Nanobody design against a bacterial EthD family reductase

Target, the EthD family reductase: MIKATVFYPGEGRFDLGYYLNSHIPLLEKLMKPYGLVHVEVDRGIAGGGPGEAAPFAVMAHMVFDSIEDFEKASGAHDADLAADVKHFTDLEPIFQVSEIIR

Starting nanobody binder, numbered sequentially along the chain: QVQLQESGGGLVQAGGSLRLSCAVSGSGFRIHVVGWYRQAPGKQREFVASITSNGNTFYRDSVKGRFTISRDNAKNTVYLQMNSLKPEDTAVYYCNAVASRRGRPSFWKDYWGQGTQVTVSS

All structures and binding effects described here come from computation, and none has been measured in a laboratory.

1. S53L changes a binder CDR2 serine that grazes target Ala79, and D110Y changes a CDR3 aspartate that forms a salt bridge with target Lys86 but lies near the like-charged Glu92. Would they be worth keeping? Yes, predicted binding improves, and this design becomes the baseline. Tyr110 hydrogen-bonds to Lys86 and packs against target Glu92 and Pro93, while Leu53 makes no lasting contact. The binder shifts: its Arg45 pairs with Glu92, and its Gln44 and Phe47 form hydrogen bonds, though its Asn56 loses one. Relief of charge repulsion may contribute, but neither change is tested alone.

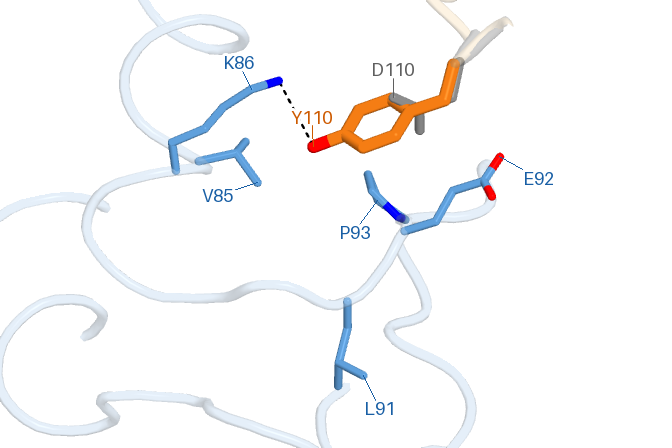
D110Y near target Lys86, Glu92 and Pro93, with the old binder overlaid on the new pose (old side chain gray, new orange, target residues blue). In every panel, a dashed line is a polar contact in that particular model; some don't hold up in repeat predictions, and the text doesn't count them.

2. V98D and S106I alter binder CDR3, where Val98 brushes target Ala82 and Lys86, and Ser106 brushes target Ser74. Would this design outcompete the baseline? No, it is predicted to lose badly, and the baseline stays. No reliable bound arrangement emerges, so there are no new contacts to explain the result.

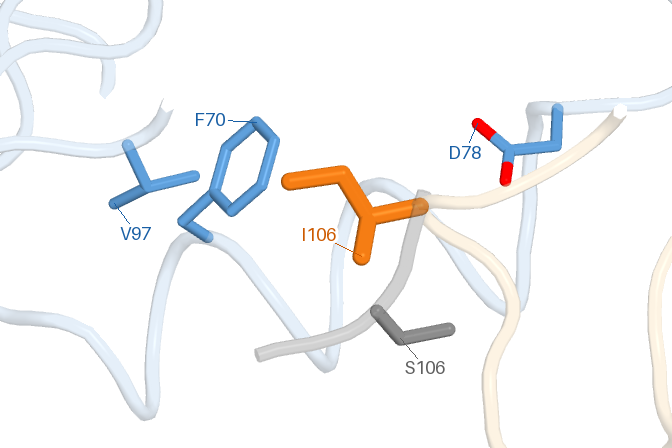
S106I with target Phe70, Asp78 and Val97.

3. R104K changes a binder CDR3 arginine with no stable target contact, while S106I again replaces the serine beside target Ser74. Do they weaken or strengthen binding? They strengthen it in the prediction, and both enter the baseline. Lys104 also lacks a stable contact, but Ile106 lightly touches target Phe70, Ser74 and Val97, and the backbone of binder Pro105 gains a hydrogen bond to Ser74. A nonpolar side chain may help seat the loop here, although design 2 shows that isoleucine is no guarantee.

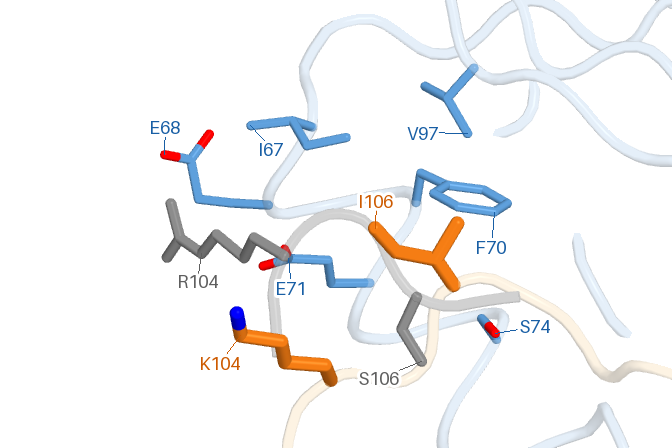
S106I and R104K near target Phe70, Glu71, Ser74 and Val97.

4. N96S shortens a binder CDR3 residue that skims target Lys86. F107K replaces a CDR3 ring nestled against target Met62, Phe70 and Phe95. What is the verdict? The pair is predicted to be highly detrimental and is dropped. The complex cannot be modelled with confidence. Putting a charge among those nonpolar side chains is probably costly, though Ser96 may share the blame.

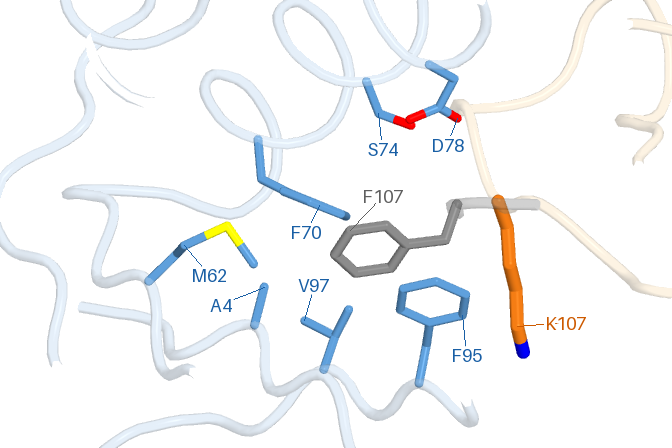
F107K overlaid on the earlier pose, with target Met62, Phe70 and Phe95.

5. R30K changes a binder CDR1 arginine that hydrogen-bonds to the backbone of target Gly75, and F107H changes the ring against target Met62, Phe70 and Phe95. Does the binder now hold on more or less avidly? Far less, the prediction suggests, so neither is kept. Its placement is uncertain. Histidine is aromatic but may be too polar for this patch, and lysine may not reproduce arginine's hydrogen bond.

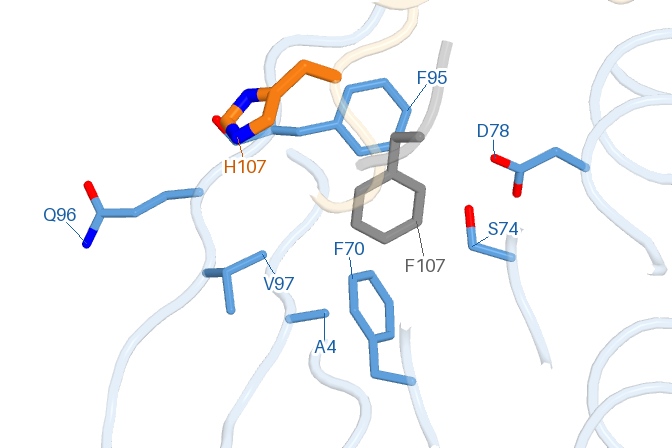
F107H with target Ala4, Phe70 and Phe95.

6. F107W enlarges the same binder ring, and Y110R replaces the tyrosine that contacts target Lys86, Glu92 and Pro93. If adopted, would they help? No, predicted binding declines sharply, leaving the baseline in place. No trustworthy pose is found. Tryptophan could be too bulky, while arginine would bring a positive charge near Lys86.

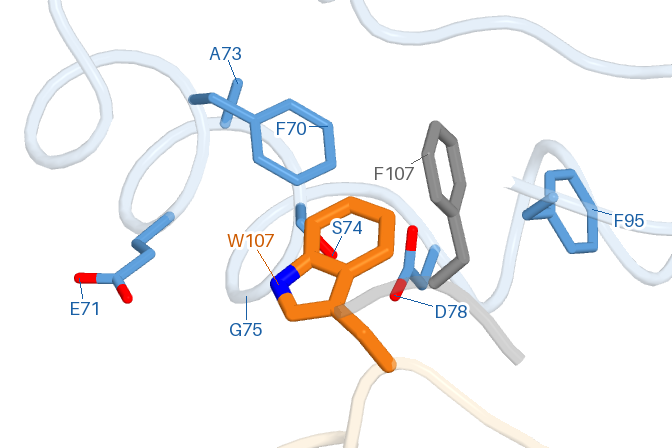
F107W overlaid on the earlier pose, with target Phe70, Ser74 and Phe95.

7. F58N replaces a binder CDR2 ring resting on target His87. Y110F removes the binder hydroxyl that hydrogen-bonds to target Lys86. Would this design beat the baseline? No, it is expected to fall far behind and is set aside. The binder finds no convincing position. Losing either the ring or the hydroxyl could be responsible.

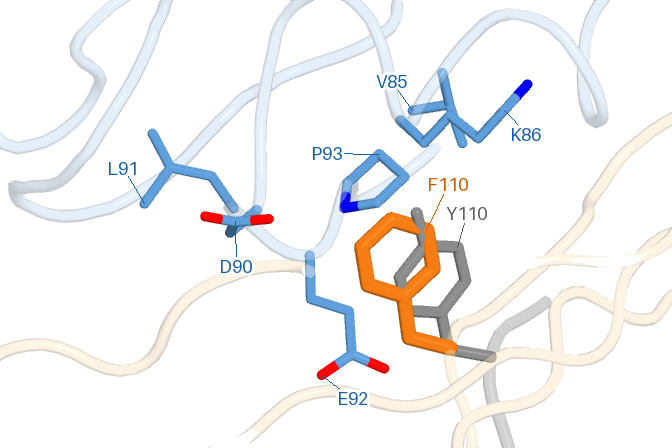
Y110F with target Lys86, Glu92 and Pro93.

8. T52S trims a binder CDR2 threonine that grazes target Ala83, and V98D replaces the valine lightly touching target Ala82 and Lys86. Is binding weakened or strengthened? It is greatly strengthened in the prediction, making this the baseline. Ser52 still only grazes Ala83, but Asp98 forms a salt bridge with Lys86. Binder His32 and Phe107 gain contacts with target Asp78, and binder Lys104 meets target Glu71. An unfavorable approach of binder Arg60 to target Arg13 disappears. The salt bridge plausibly helps, yet V98D also appears in design 2, so its value seems to depend on Ser52, Lys104 or both.

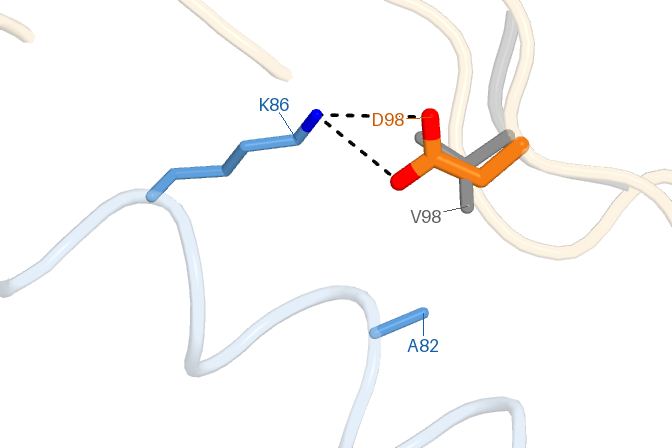
V98D with target Ala82 and Lys86.

9. V33M lengthens a binder CDR1 residue lying against target Ala82 and Ala83. I106P replaces the binder isoleucine now packed against target Phe70. How do they fare? They are computed to be very harmful and are discarded. With no dependable structure, the cause is open: methionine may crowd the helix, or proline may distort CDR3.

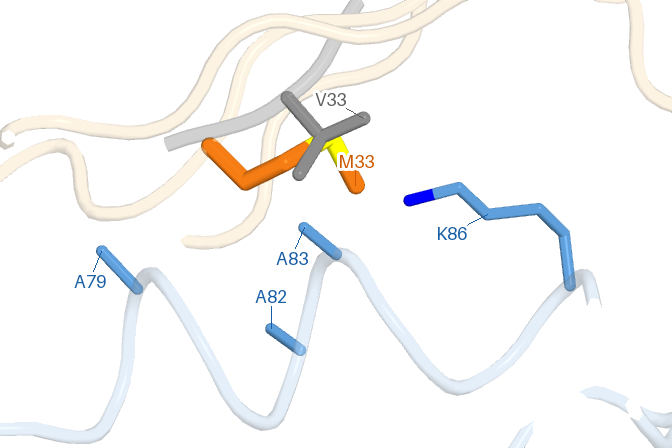
V33M with target Ala79, Ala82 and Ala83.

10. H32D changes a binder CDR1 histidine resting on target Asp78 and Ala79. P105V changes a CDR3 proline that lies against target Ser74 and Gly75 and hydrogen-bonds to Ser74 through its backbone. Is binding more or less avid? Less avid, by prediction, so the baseline holds. Asp32 retains only Ala79, and Val105 merely brushes target Ile67, Phe70, Glu71 and Val97. Binder Phe107 loses its hydrogen bond to Asp78. Charge repulsion between Asp32 and Asp78, or a reshaped loop, could explain the decline.

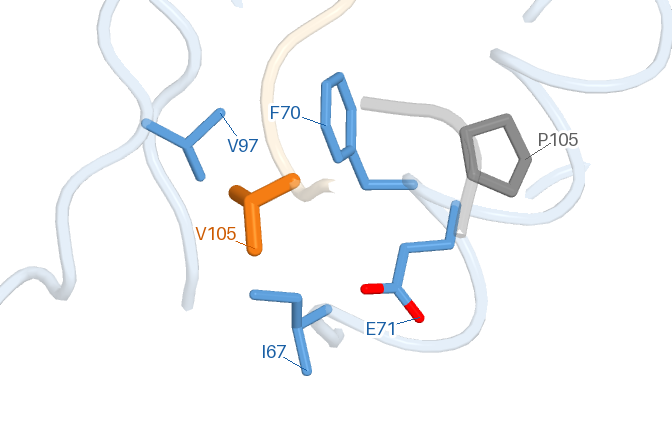
P105V with target Ile67, Phe70, Glu71 and Val97, the old binder overlaid on the new pose.

11. H32F replaces the binder histidine on target Asp78 and Ala79, while F58N removes the binder ring now lying against target Lys86 and His87. Are they worth adopting? No, predicted binding drops steeply, and the baseline is unchanged. The modelled complex is too uncertain to interpret. Phenylalanine may suit the acidic Asp78 less well than histidine does, but its effect cannot be separated from F58N.

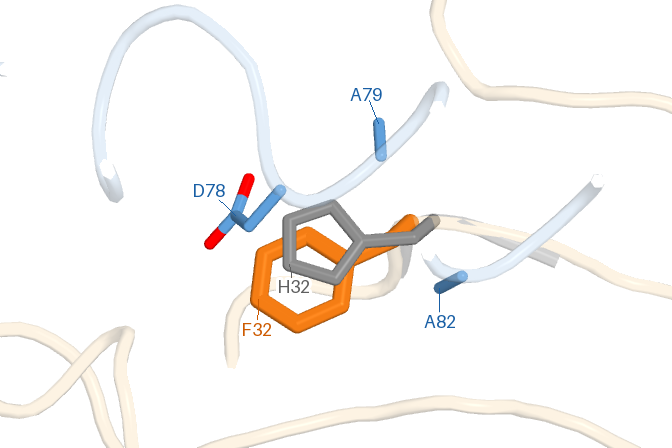
H32F with target Asp78, Ala79 and Ala82.

12. F58N again replaces the binder ring on target Lys86 and His87, now alongside P105Y at the proline on target Ser74 and Gly75. Would this design outcompete the baseline? No, it is predicted to trail by a wide margin and is not kept. Asn58 hydrogen-bonds to His87 and the backbone of target Ala83, but Tyr105 only skims target Glu71 and Ser74. Binder Ile106 leaves target Phe70, and binder Phe107 loses its bond to target Asp78. The new hydrogen bonds apparently cannot offset the lost packing.

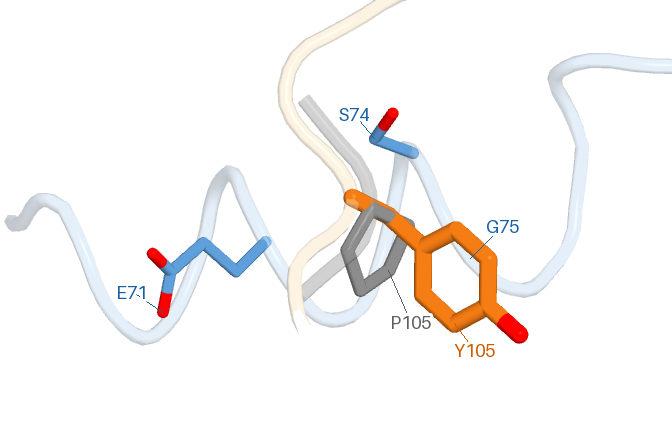
P105Y with target Glu71, Ser74 and Gly75.

13. S52L enlarges the binder serine just touching target Ala83, and D98N neutralizes the binder aspartate paired with target Lys86. Do they weaken or strengthen binding? They weaken it greatly in the prediction and are dropped. No clear binding mode remains. Asparagine cannot form the salt bridge, and leucine may be too large beside the helix.

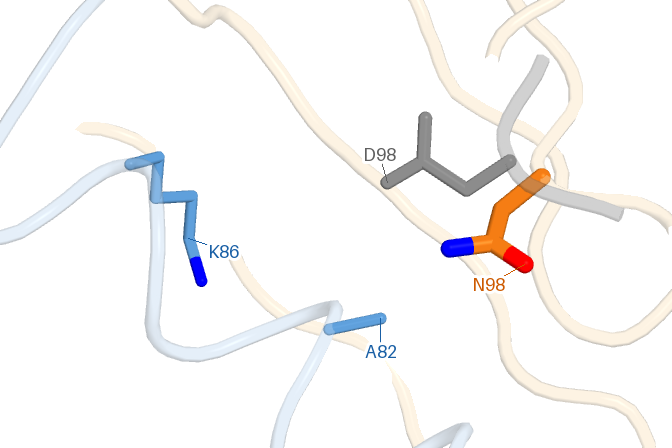
D98N with target Ala82 and Lys86.

14. F107H changes the binder ring that now contacts target Ala4, Met62, Phe70 and Phe95, and whose backbone bonds to target Ser74 and Asp78. Y110H changes the tyrosine on target Lys86, Glu92 and Pro93. What is the verdict? The computed effect is severely detrimental, so the baseline stands. The binder cannot be placed reliably. As in design 5, histidine may be too polar at 107, and at 110 it may fall short of Lys86.

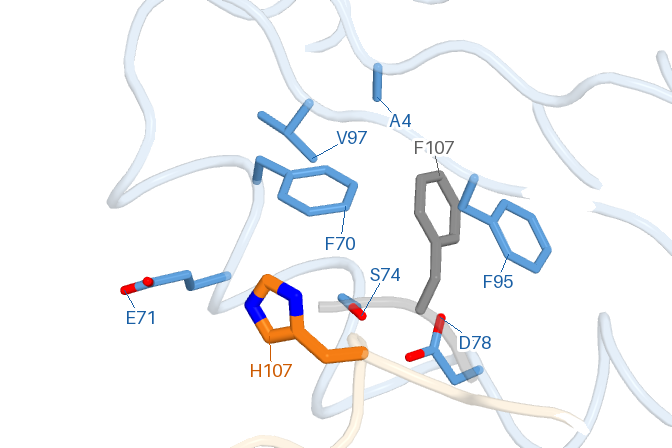
F107H overlaid on the earlier pose, with target Ala4, Phe70 and Phe95.

15. F58W enlarges the binder ring on target Lys86 and His87, and F107L substitutes an aliphatic side chain for the ring on target Ala4, Met62, Phe70 and Phe95. Does the binder attach more or less avidly? Much less, it is predicted, and neither change is retained. Trp58 keeps both partners, but Leu107 holds only Phe70 and Phe95, losing the backbone hydrogen bonds too. Binder Lys104 and Ile106 also lose their packing. Being nonpolar seems insufficient at 107, where phenylalanine's shape probably matters.

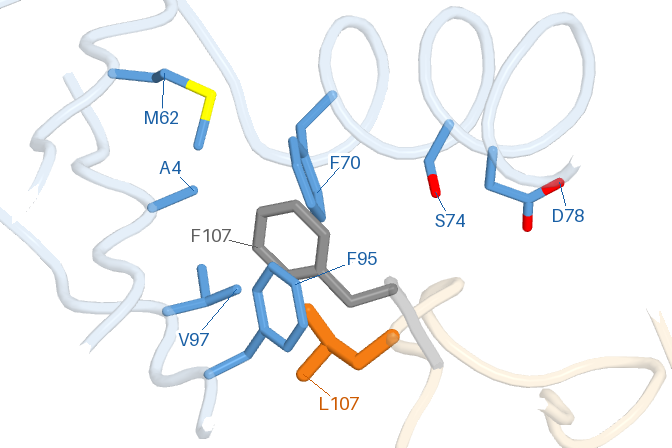
F107L with target Ala4, Met62, Phe70 and Phe95.

16. S52T restores the binder's original threonine beside target Ala83, and I106R replaces the isoleucine on target Phe70. Would they be worth keeping? No, predicted binding falls heavily. No credible pose results. Arginine may be a poor neighbor for Phe70, while the extra methyl group at 52 may also matter, since design 2 likewise combines Thr52 with Asp98.

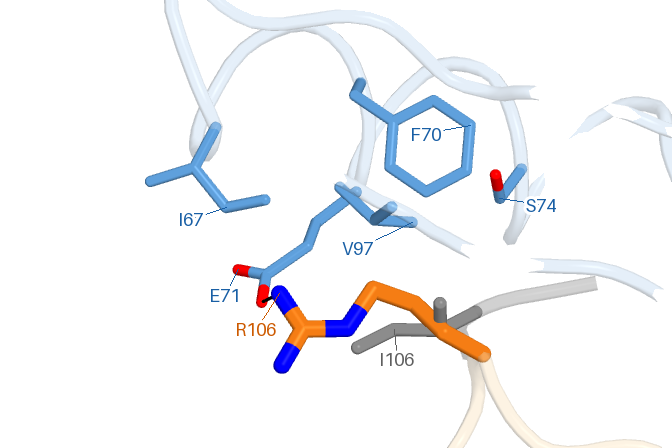
I106R with target Ile67, Phe70 and Val97.

17. F58L and F107Q replace two binder rings, one on target Lys86 and His87, the other on target Ala4, Met62, Phe70 and Phe95. Would this design win against the baseline? No, it is expected to lose heavily and is discarded. Its binding geometry is unresolved. Glutamine probably suits the nonpolar patch poorly, and leucine lacks a flat face for His87.

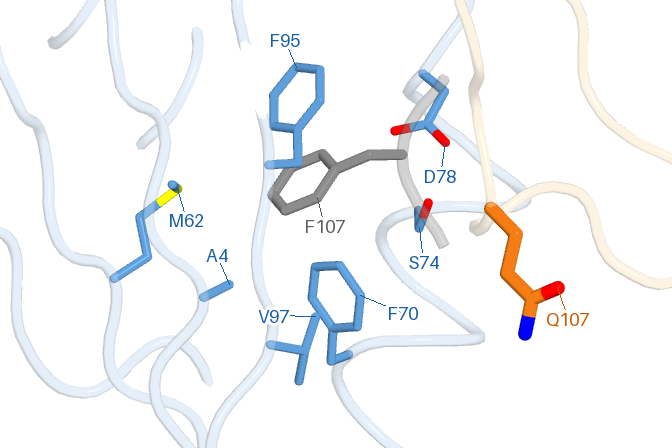
F107Q overlaid on the earlier pose, with target Met62, Phe70 and Phe95.

18. F58N removes the binder ring on target Lys86 and His87, while K104R reverts the binder lysine resting on target Glu71. Is binding weakened or strengthened? It is markedly weakened in the prediction, and the baseline remains. Asn58 bonds to target Ala83 and His87 as in design 12, but Arg104 finds no stable partner, and binder Arg45 loses its salt bridge to target Glu92. Every design carrying Asn58 fares badly, suggesting that these hydrogen bonds are a poor substitute for the ring.

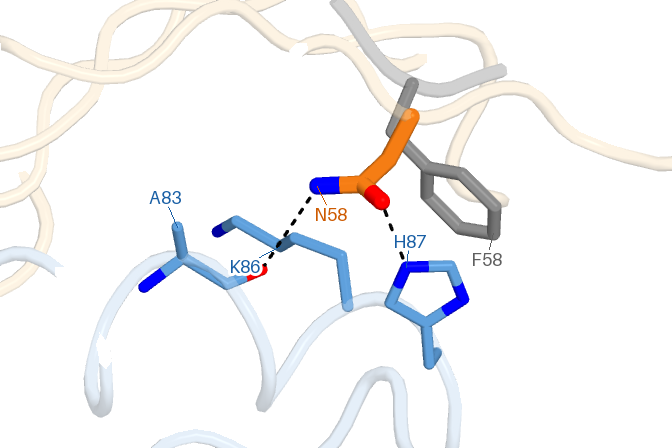
F58N with target Ala83, Lys86 and His87.

19. P105I replaces the binder proline on target Ser74 and Gly75, and Y110W replaces the tyrosine on target Lys86, Glu92 and Pro93. What is the verdict? They are predicted to be strongly detrimental and are not kept. Ile105 preserves the backbone bond to Ser74 but not the packing. Trp110 spreads over target Asp90 through Pro93 and bonds to Glu92 through its backbone, yet loses Lys86. Binder Arg45 and Trp112 both lose Glu92, so the larger ring may disrupt the surrounding polar network.

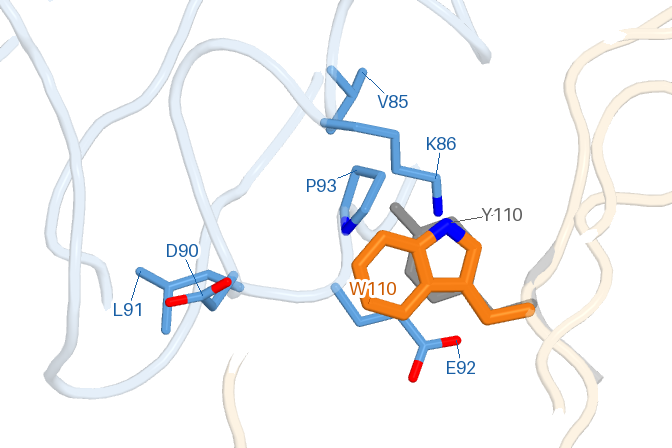
Y110W with target Lys86, Asp90, Leu91, Glu92 and Pro93.

Design 8 is the best overall, carrying T52S, S53L, V98D, R104K, S106I and D110Y. Its modelled interface is confident, and its predicted binding is far better than that of the starting nanobody.

Final sequence: QVQLQESGGGLVQAGGSLRLSCAVSGSGFRIHVVGWYRQAPGKQREFVASISLNGNTFYRDSVKGRFTISRDNAKNTVYLQMNSLKPEDTAVYYCNADASRRGKPIFWKYYWGQGTQVTVSS

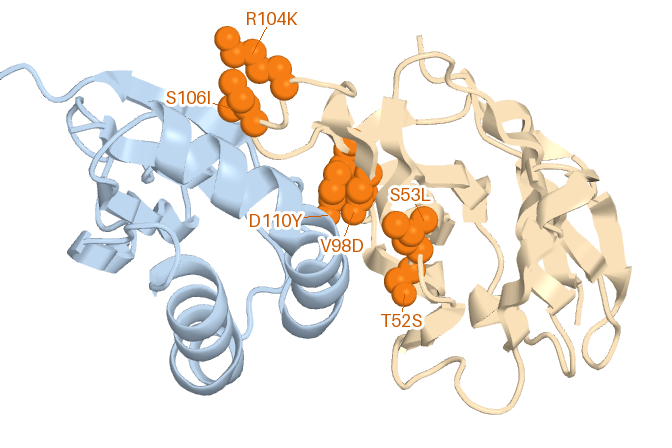
The final complex, with the target pale blue, the binder pale orange and the side chains that differ from the start as orange spheres.

The predictions favor a binder that covers the target's nonpolar patch with CDR3. Binder Phe107 fits against target Ala4, Met62, Phe70 and Phe95, flanked by Ile106 on Phe70 and the unvaried Trp108 on target Leu81, Ala82, Val85 and Phe95. Binder Pro105 and Lys104 seat the loop against target Ser74, Gly75 and Glu71.

They also favor polar partners around target Lys86: a negative charge at binder 98, given the accompanying Ser52 and Lys104, and hydrogen bonds from binder Tyr37, Asn96 and Tyr110. Binder Arg45 and Trp112 engage target Glu92, and binder Phe58 rests on target Lys86 and His87. Along the target helix, binder Arg30, His32 and the compact Val33 supply further contacts.

Changes come in pairs, so individual preferences remain inferences. Still, the predictions argue against replacing binder Phe107, Phe58, Pro105 or Tyr110, putting charge or proline at 106, adding bulk at 33 or 52, and placing acidic side chains at 32 or 110, next to the target's own acidic residues.